# Fitting a minibinder to a putative divalent cation tolerance protein

The surface covered by this binder lay on a putative divalent cation tolerance protein from Trypanosoma. It comprised a helix bearing charged side chains, strands with aromatic and acidic residues, and neighbouring loops. The binder was an 80-residue protein of helices and strands.

Target sequence: MFSVCYVTTPTSEVAREISRILVSSNKAACVNIVPSVTSVYRWEGQLCEEQECLMMIKTRTELLQEVIDSVKKNHPYSTPEVVSVPISSGSEEYLKWVEENTMPTSSNNNSGCSCR

Starting binder: GFEVEYDPEREVGRAWQIPEEDGAPYRPLLILSRDQILDPAASARIVEQVARRNSGEPRRDVLASEPVVRELAEELLAAQ

The two are predicted to dock like this:
Amino acid sequence: MFSVCYVTTPTSEVAREISRILVSSNKAACVNIVPSVTSVYRWEGQLCEEQECLMMIKTRTELLQEVIDSVKKNHPYSTPEVVSVPISSGSEEYLKWVEENTMPTSSNNNSGCSCR
Amino acid sequence: GFEVEYDPEREVGRAWQIPEEDGAPYRPLLILSRDQILDPAASARIVEQVARRNSGEPRRDVLASEPVVRELAEELLAAQ
């Protein structure tokens, strides 16, 4: 099973750094960074609008807790937005690539865990 | 407290909060580009945005303070 995890950040620089952490530790295979989204929300009774960065994190569903923990550890907000959806279908070759480029959680040592 | 550093290779400044308590579970990280650090209006807006998203946090989050931006600018100038 595979998932996309969505995270917003206050700057693209934060998004890039968190992406490097996730990919270099093999917790995610790929992160797309959408450089500008408008976030509209209510805070303490006030309507807020601001520009943020959106991360789309592709990984195996069983690694989502590792992703969430890593995002919370490195994010400048006290309660960052970290939500995920399952990938119901995708191209077989791409999803295999995602599996090959994320840390194994069980089974014997396959050479597929050597990516950096 | 907080610490800052400027990374001339990536052209970014990093700031993180020093935990007031032993064993604090996380170390929030704010990162600004060189251009943001050198633009007082841009950096003020980002700091205010981060402060809003940290309001009500039981532990203090100093990343949303004016001294952070000032020290990042000092580190940037020292690196040139």

All structures and outcomes came from computing and comparing predicted complexes, not from measurement. Residues belong to the binder unless assigned to the target.

## The strands and loops near the target's helix

The first candidate combined Arg10 to Glu with Trp16 to Tyr. Predicted binding was enhanced. In its loop, Arg10 had rested against target Arg20, placing positive charges together, whereas Glu10 formed a salt bridge with it. Strand position 16 made no lasting contact in either form, so the charge reversal was the likelier cause. Although Gln49 lost its hydrogen bond to target Glu50, both replacements were carried forward.

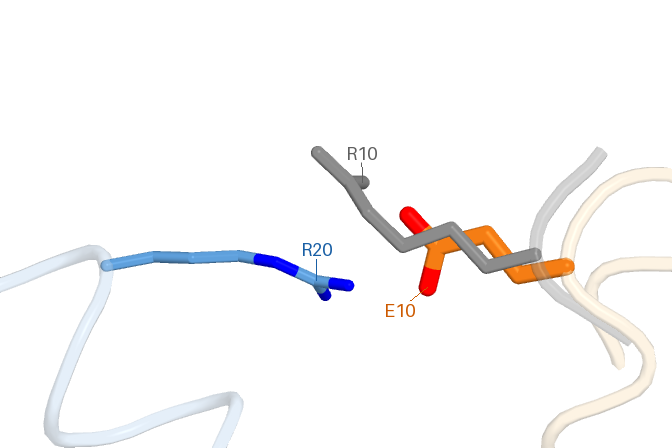
Arg10 to Glu beside target Arg20, with the old side chain gray, the new one orange and the target residue blue. Dashes in these pictures mark polar contacts in a single prediction; a bond that most other predictions lack is treated as absent in the text.

The variant with Arg14 to Lys, Pro28 to Leu, Ile46 to Ser and Glu57 to Tyr lost much predicted affinity and was discarded. Lys14 preserved a salt bridge to target Glu17, Leu28 lay against target Pro76 instead of Asn74, and Tyr57 met target Ser78. However, the small, polar Ser46 only grazed target Thr11, and Ile31 lost its backbone hydrogen bond to that residue. Loosening around this threonine may explain the decline.

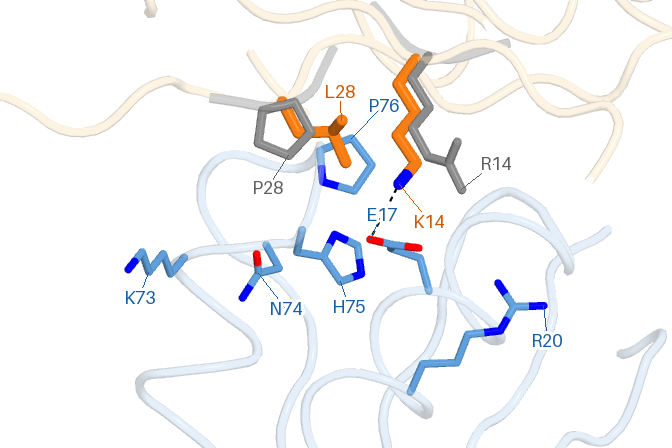
Pro28 to Leu and Arg14 to Lys, with target Glu17, Arg20, Asn74 and Pro76.

The binder bearing Asp22 to Pro in a loop and Leu76 to Val in the third helix was expected to bind less well than the best design so far, and was dropped. Neither position engaged the target steadily, and Arg27 even gained contact with target Lys73, so the contacts did not explain the result.

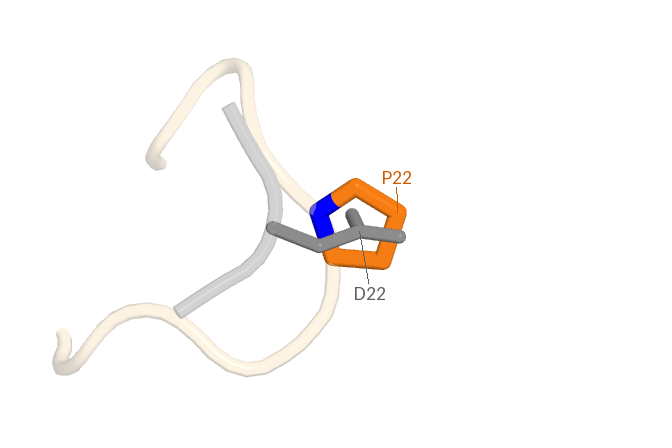
Asp22 to Pro, with no target residue near enough to draw.

## The second helix and its adjoining loop

Taken together, Arg52 to Phe and Asn54 to His were a large loss for modelled binding and were rejected. Arg52 had hydrogen-bonded to target Tyr41, lain against target Trp43 and paired with target Glu50. Asn54 had bonded to the target backbone at Pro76 and Ser78. The variant could not be placed reliably, perhaps because the new rings could not reproduce these polar interactions.

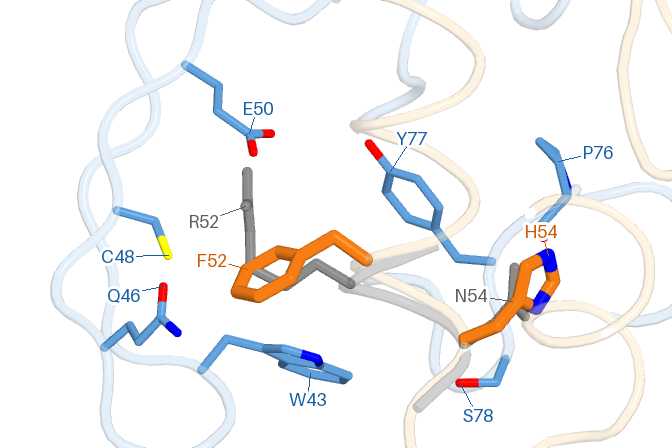
Arg52 to Phe and Asn54 to His, with target Trp43, Glu50, Pro76, Tyr77 and Ser78.

For Tyr16 to Glu with Ile46 to Trp, the prediction was severely impaired binding, and neither was kept. No dependable arrangement of the complex emerged. Tryptophan may have been too bulky where isoleucine had fitted against target Thr11, although the new charge on the binder's second strand could also have contributed.

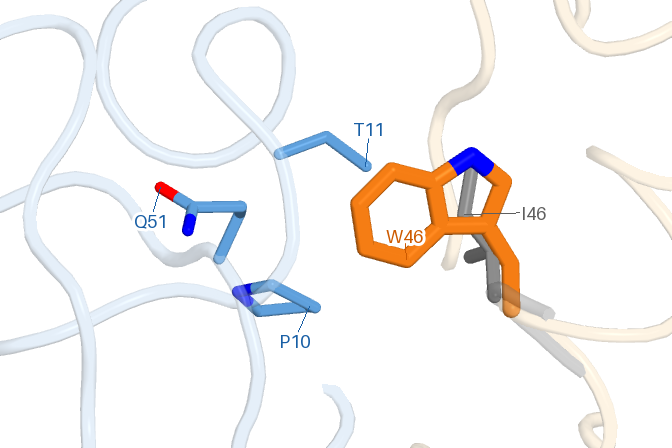
Ile46 to Trp, with target Pro10, Thr11 and Gln51.

Next, Ser55 to Pro and Pro58 to Arg were examined. They strengthened computed binding and were retained. Ser55 had only brushed target Trp43, but proline settled against it, as its ring often does with aromatic side chains. Val50 also gained contact with target Pro76, while position 58 still had no steady partner. Relocating the proline may have reshaped the loop leading into the third helix.

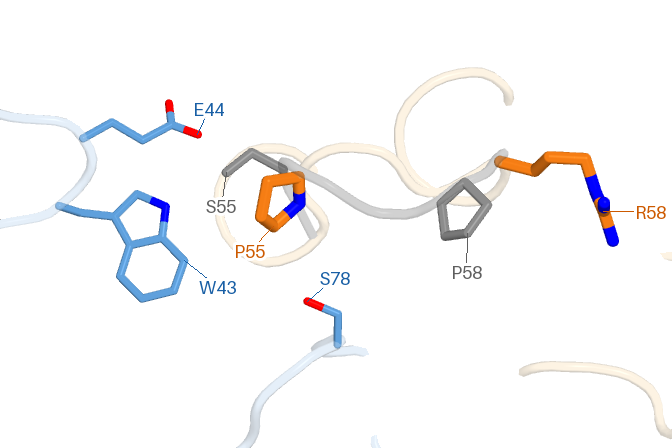
Ser55 to Pro and Pro58 to Arg, with target Trp43, Glu44 and Ser78.

The variant carrying Ala24 to Gly, Gln36 to Met, Val47 to Ala and Glu66 to Leu gained predicted affinity and became the best design so far. None of the new residues held a contact with the target, and Gln36 had merely skimmed it. Elsewhere, Asn54 gained a hydrogen bond to target Ser78, and Arg58 to the backbone of target Pro76, while some contacts lapsed, including that of Pro55 with target Trp43. The benefit was presumably indirect and could not be assigned to one replacement.

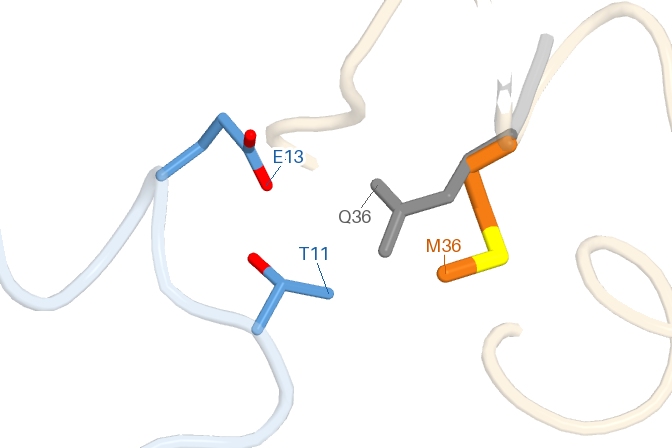
Gln36 to Met, with target Thr11 and Glu13.

## Contacts with the target's loops and strands

With Ser33 to Ala and Arg58 to Ala, the binder was predicted to hold far more weakly than the best design so far, and was set aside. Ser33, on the third strand, had touched target Glu13, and Arg58 had bonded to the backbone of target Pro76. Alanine's short side chain cannot form hydrogen bonds, a plausible cause, but the variant's position was too uncertain to assess new contacts.

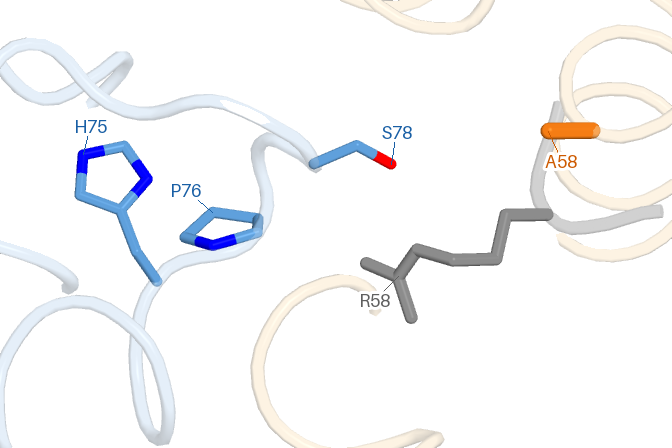
Arg58 to Ala, superimposed on the earlier complex, with target His75, Pro76 and Ser78.

Leu29 to Met with Ile46 to Thr amounted to a loss for predicted binding and was not adopted. Position 29 stayed at the margin of target Pro76. Threonine is branched like isoleucine but smaller and more polar, and it scarcely reached target Thr11. Asn54 also lost a hydrogen bond to target Ser78. As with serine, weaker packing at position 46 was a reasonable explanation.

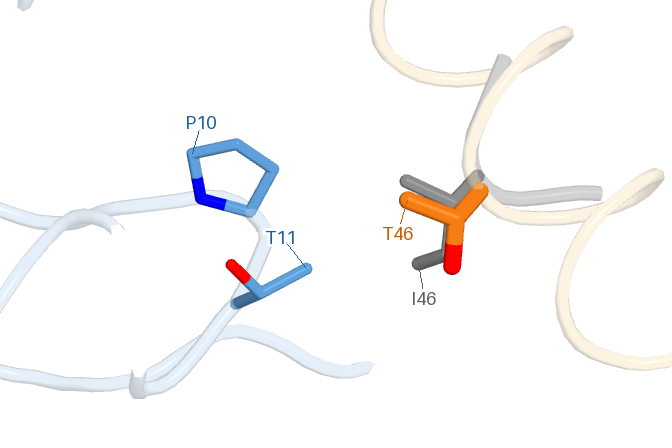
Ile46 to Thr, with target Pro10 and Thr11.

Modelling Arg14 to Asn with Gln49 to Arg gave greatly impaired binding, so both were discarded. The short, neutral Asn14 gave up the salt bridge and packing with target Glu17. Arg49 exchanged glutamine's hydrogen bond to target Tyr77 for bonds to the target backbone at Pro10 and Gln51, which apparently did not compensate.

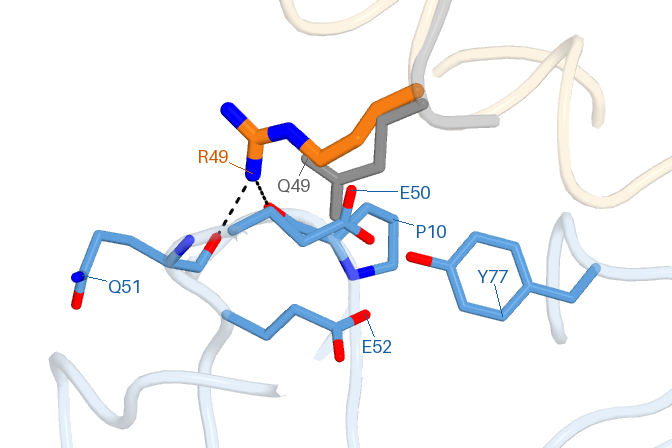
Gln49 to Arg, with target Pro10, Glu50, Gln51 and Tyr77.

Another candidate joined Tyr16 to Phe with Arg53 to Val. Predicted binding was sharply diminished, and the pair was rejected. Tyr16 had only grazed target Glu17, whereas Arg53 had stretched along target Tyr41 and Tyr77 and shared a backbone hydrogen bond with target Ser78. No trustworthy complex was obtained. Valine, short and poorly suited to helices, was the stronger suspect.

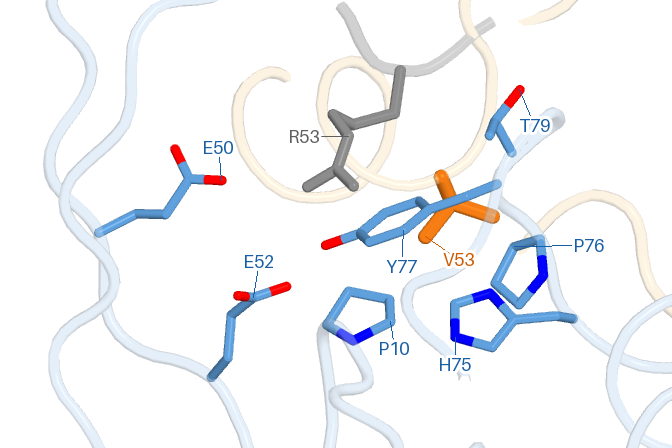
Arg53 to Val, superimposed on the earlier complex, with target Glu50, Glu52, Pro76 and Tyr77.

The Ile31 to His and Arg52 to Val variant lost a great deal of computed affinity and was dropped. His31 still met target Thr11, Glu13, Val14 and Glu17, and Val52 still met target Trp43. The salt bridge to target Glu50 disappeared, however, as did the packing of Asn54 against target Tyr77. These losses probably mattered, though polar histidine may also have been a poor substitute for isoleucine.

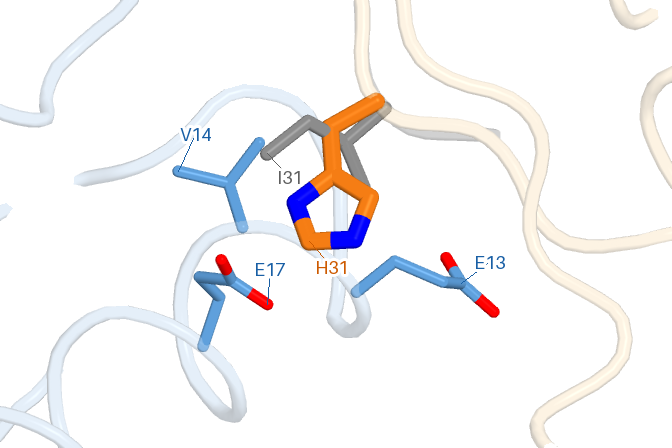
Ile31 to His, with target Glu13, Val14 and Glu17.

## Charged positions and the third strand

The binder bearing Glu10 to Arg, Met36 to Asp, Ala44 to Val and Arg58 to Leu was expected to bind less well than the best design so far, which therefore stood. Arg10 again faced target Arg20 in place of a salt bridge, and Asp36 brought negative charge near target Glu13. Leu58 lost the hydrogen bond to target Pro76, while Val44 had no steady partner. Repulsion and lost polar bonds could both have contributed.

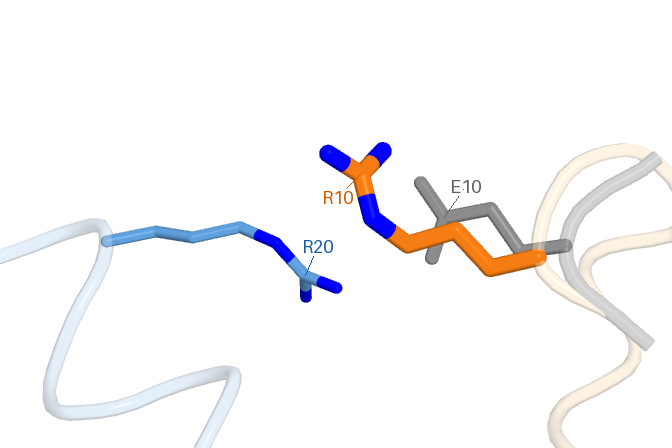
Glu10 to Arg, with target Arg20.

Arg14 to Glu with Arg52 to Trp was a heavy loss for modelled binding and went no further. The arginines had formed salt bridges with target Glu17 and Glu50, respectively. The variant had no reliable placement, but glutamate would be expected to repel the former, and neutral tryptophan could not balance the latter.

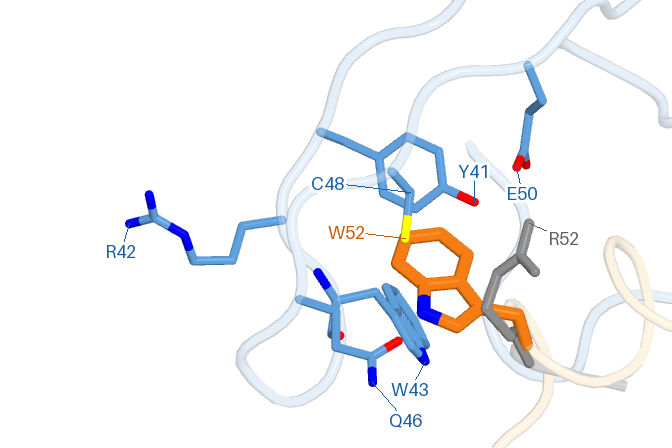
Arg52 to Trp, superimposed on the earlier complex, with target Tyr41, Trp43 and Glu50.

For Pro28 to Thr with Gln49 to Asn, the calculation indicated impaired binding, and neither was retained. Pro28 had rested on target Asn74 and His75, whereas threonine bonded to the backbone of target Asn74 and touched target Pro76. The shorter Asn49 hydrogen-bonded to target Glu50 instead of Tyr77, and Asn54 also lost contact with that tyrosine, suggesting that a weaker hold on it was costly.

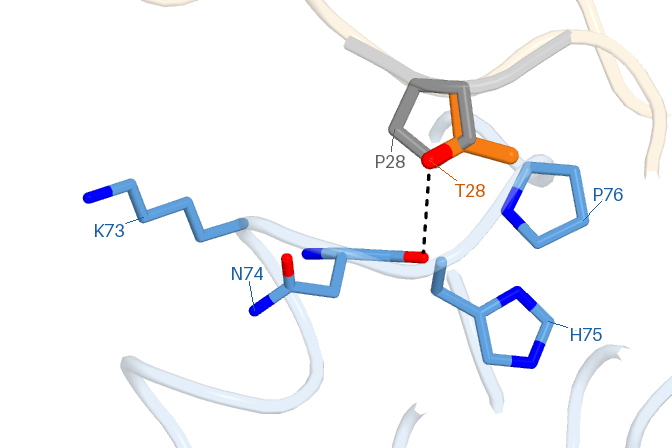
Pro28 to Thr, with target Lys73, Asn74, His75 and Pro76.

Arg27 to Glu and Leu32 to Ser were examined on the third strand. Predicted binding was greatly diminished, and both were rejected. Glu27 lost arginine's glancing contacts around target Lys72 and Lys73, while position 32 remained marginal to target Thr11 and Glu13. Such faint contacts did not account for so large a decline, and a disturbed binder fold or repulsion from the lysines remained conjectures.

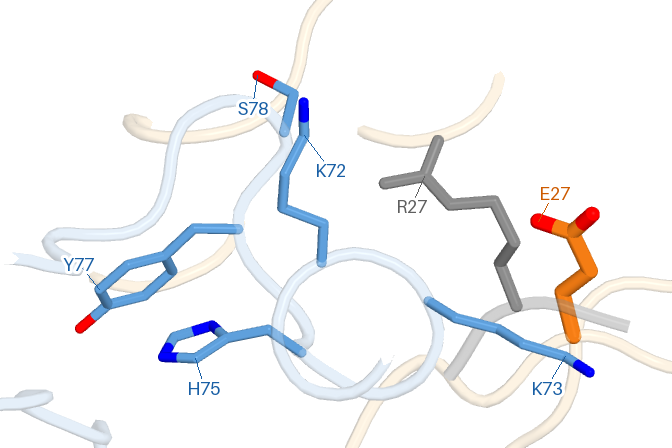
Arg27 to Glu, with target Lys72, Lys73, His75, Tyr77 and Ser78.

## The interface as a whole

The best design overall was the seventh candidate, predicted to bind far better than the start and modelled with confidence. It carried Arg10 to Glu, Trp16 to Tyr, Ala24 to Gly, Gln36 to Met, Val47 to Ala, Ser55 to Pro, Pro58 to Arg and Glu66 to Leu.

Final binder: GFEVEYDPEEEVGRAYQIPEEDGGPYRPLLILSRDMILDPAASARIAEQVARRNPGERRRDVLASLPVVRELAEELLAAQ

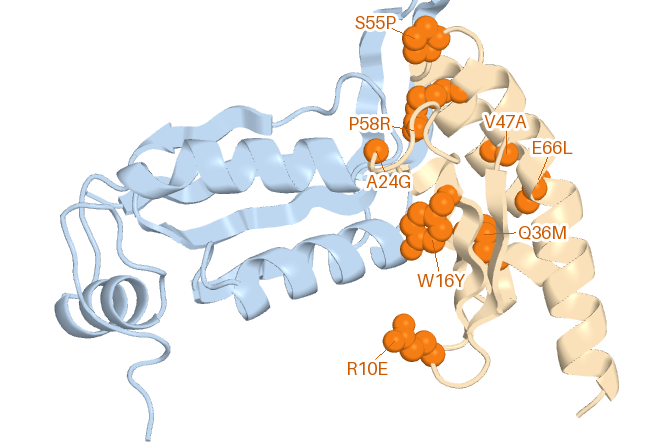
The final complex, with the target pale blue, the binder pale orange and side chains that differ from the start as orange spheres.

The predictions favored complementary charges: Glu10 opposite target Arg20, and Arg14 and Arg52 opposite target Glu17 and Glu50. Arg59, never varied, paired with target Glu44. They also favored medium-sized nonpolar side chains, with Ile31 on the target's helix, Ile46 on target Thr11 and the unvaried Val50 among target Pro10, Pro76 and Tyr77. Around the target loop from Pro76 to Ser78, the preferred residues were the long Arg53 for packing and Gln49, Asn54 and Arg58 for hydrogen bonding.

Because replacements always came in groups, these preferences remained inferences. On that basis, the predictions favored avoiding like charges across the interface, small polar or very bulky residues at position 46, uncharged residues at position 52, and shorter side chains at positions 49, 53 and 58.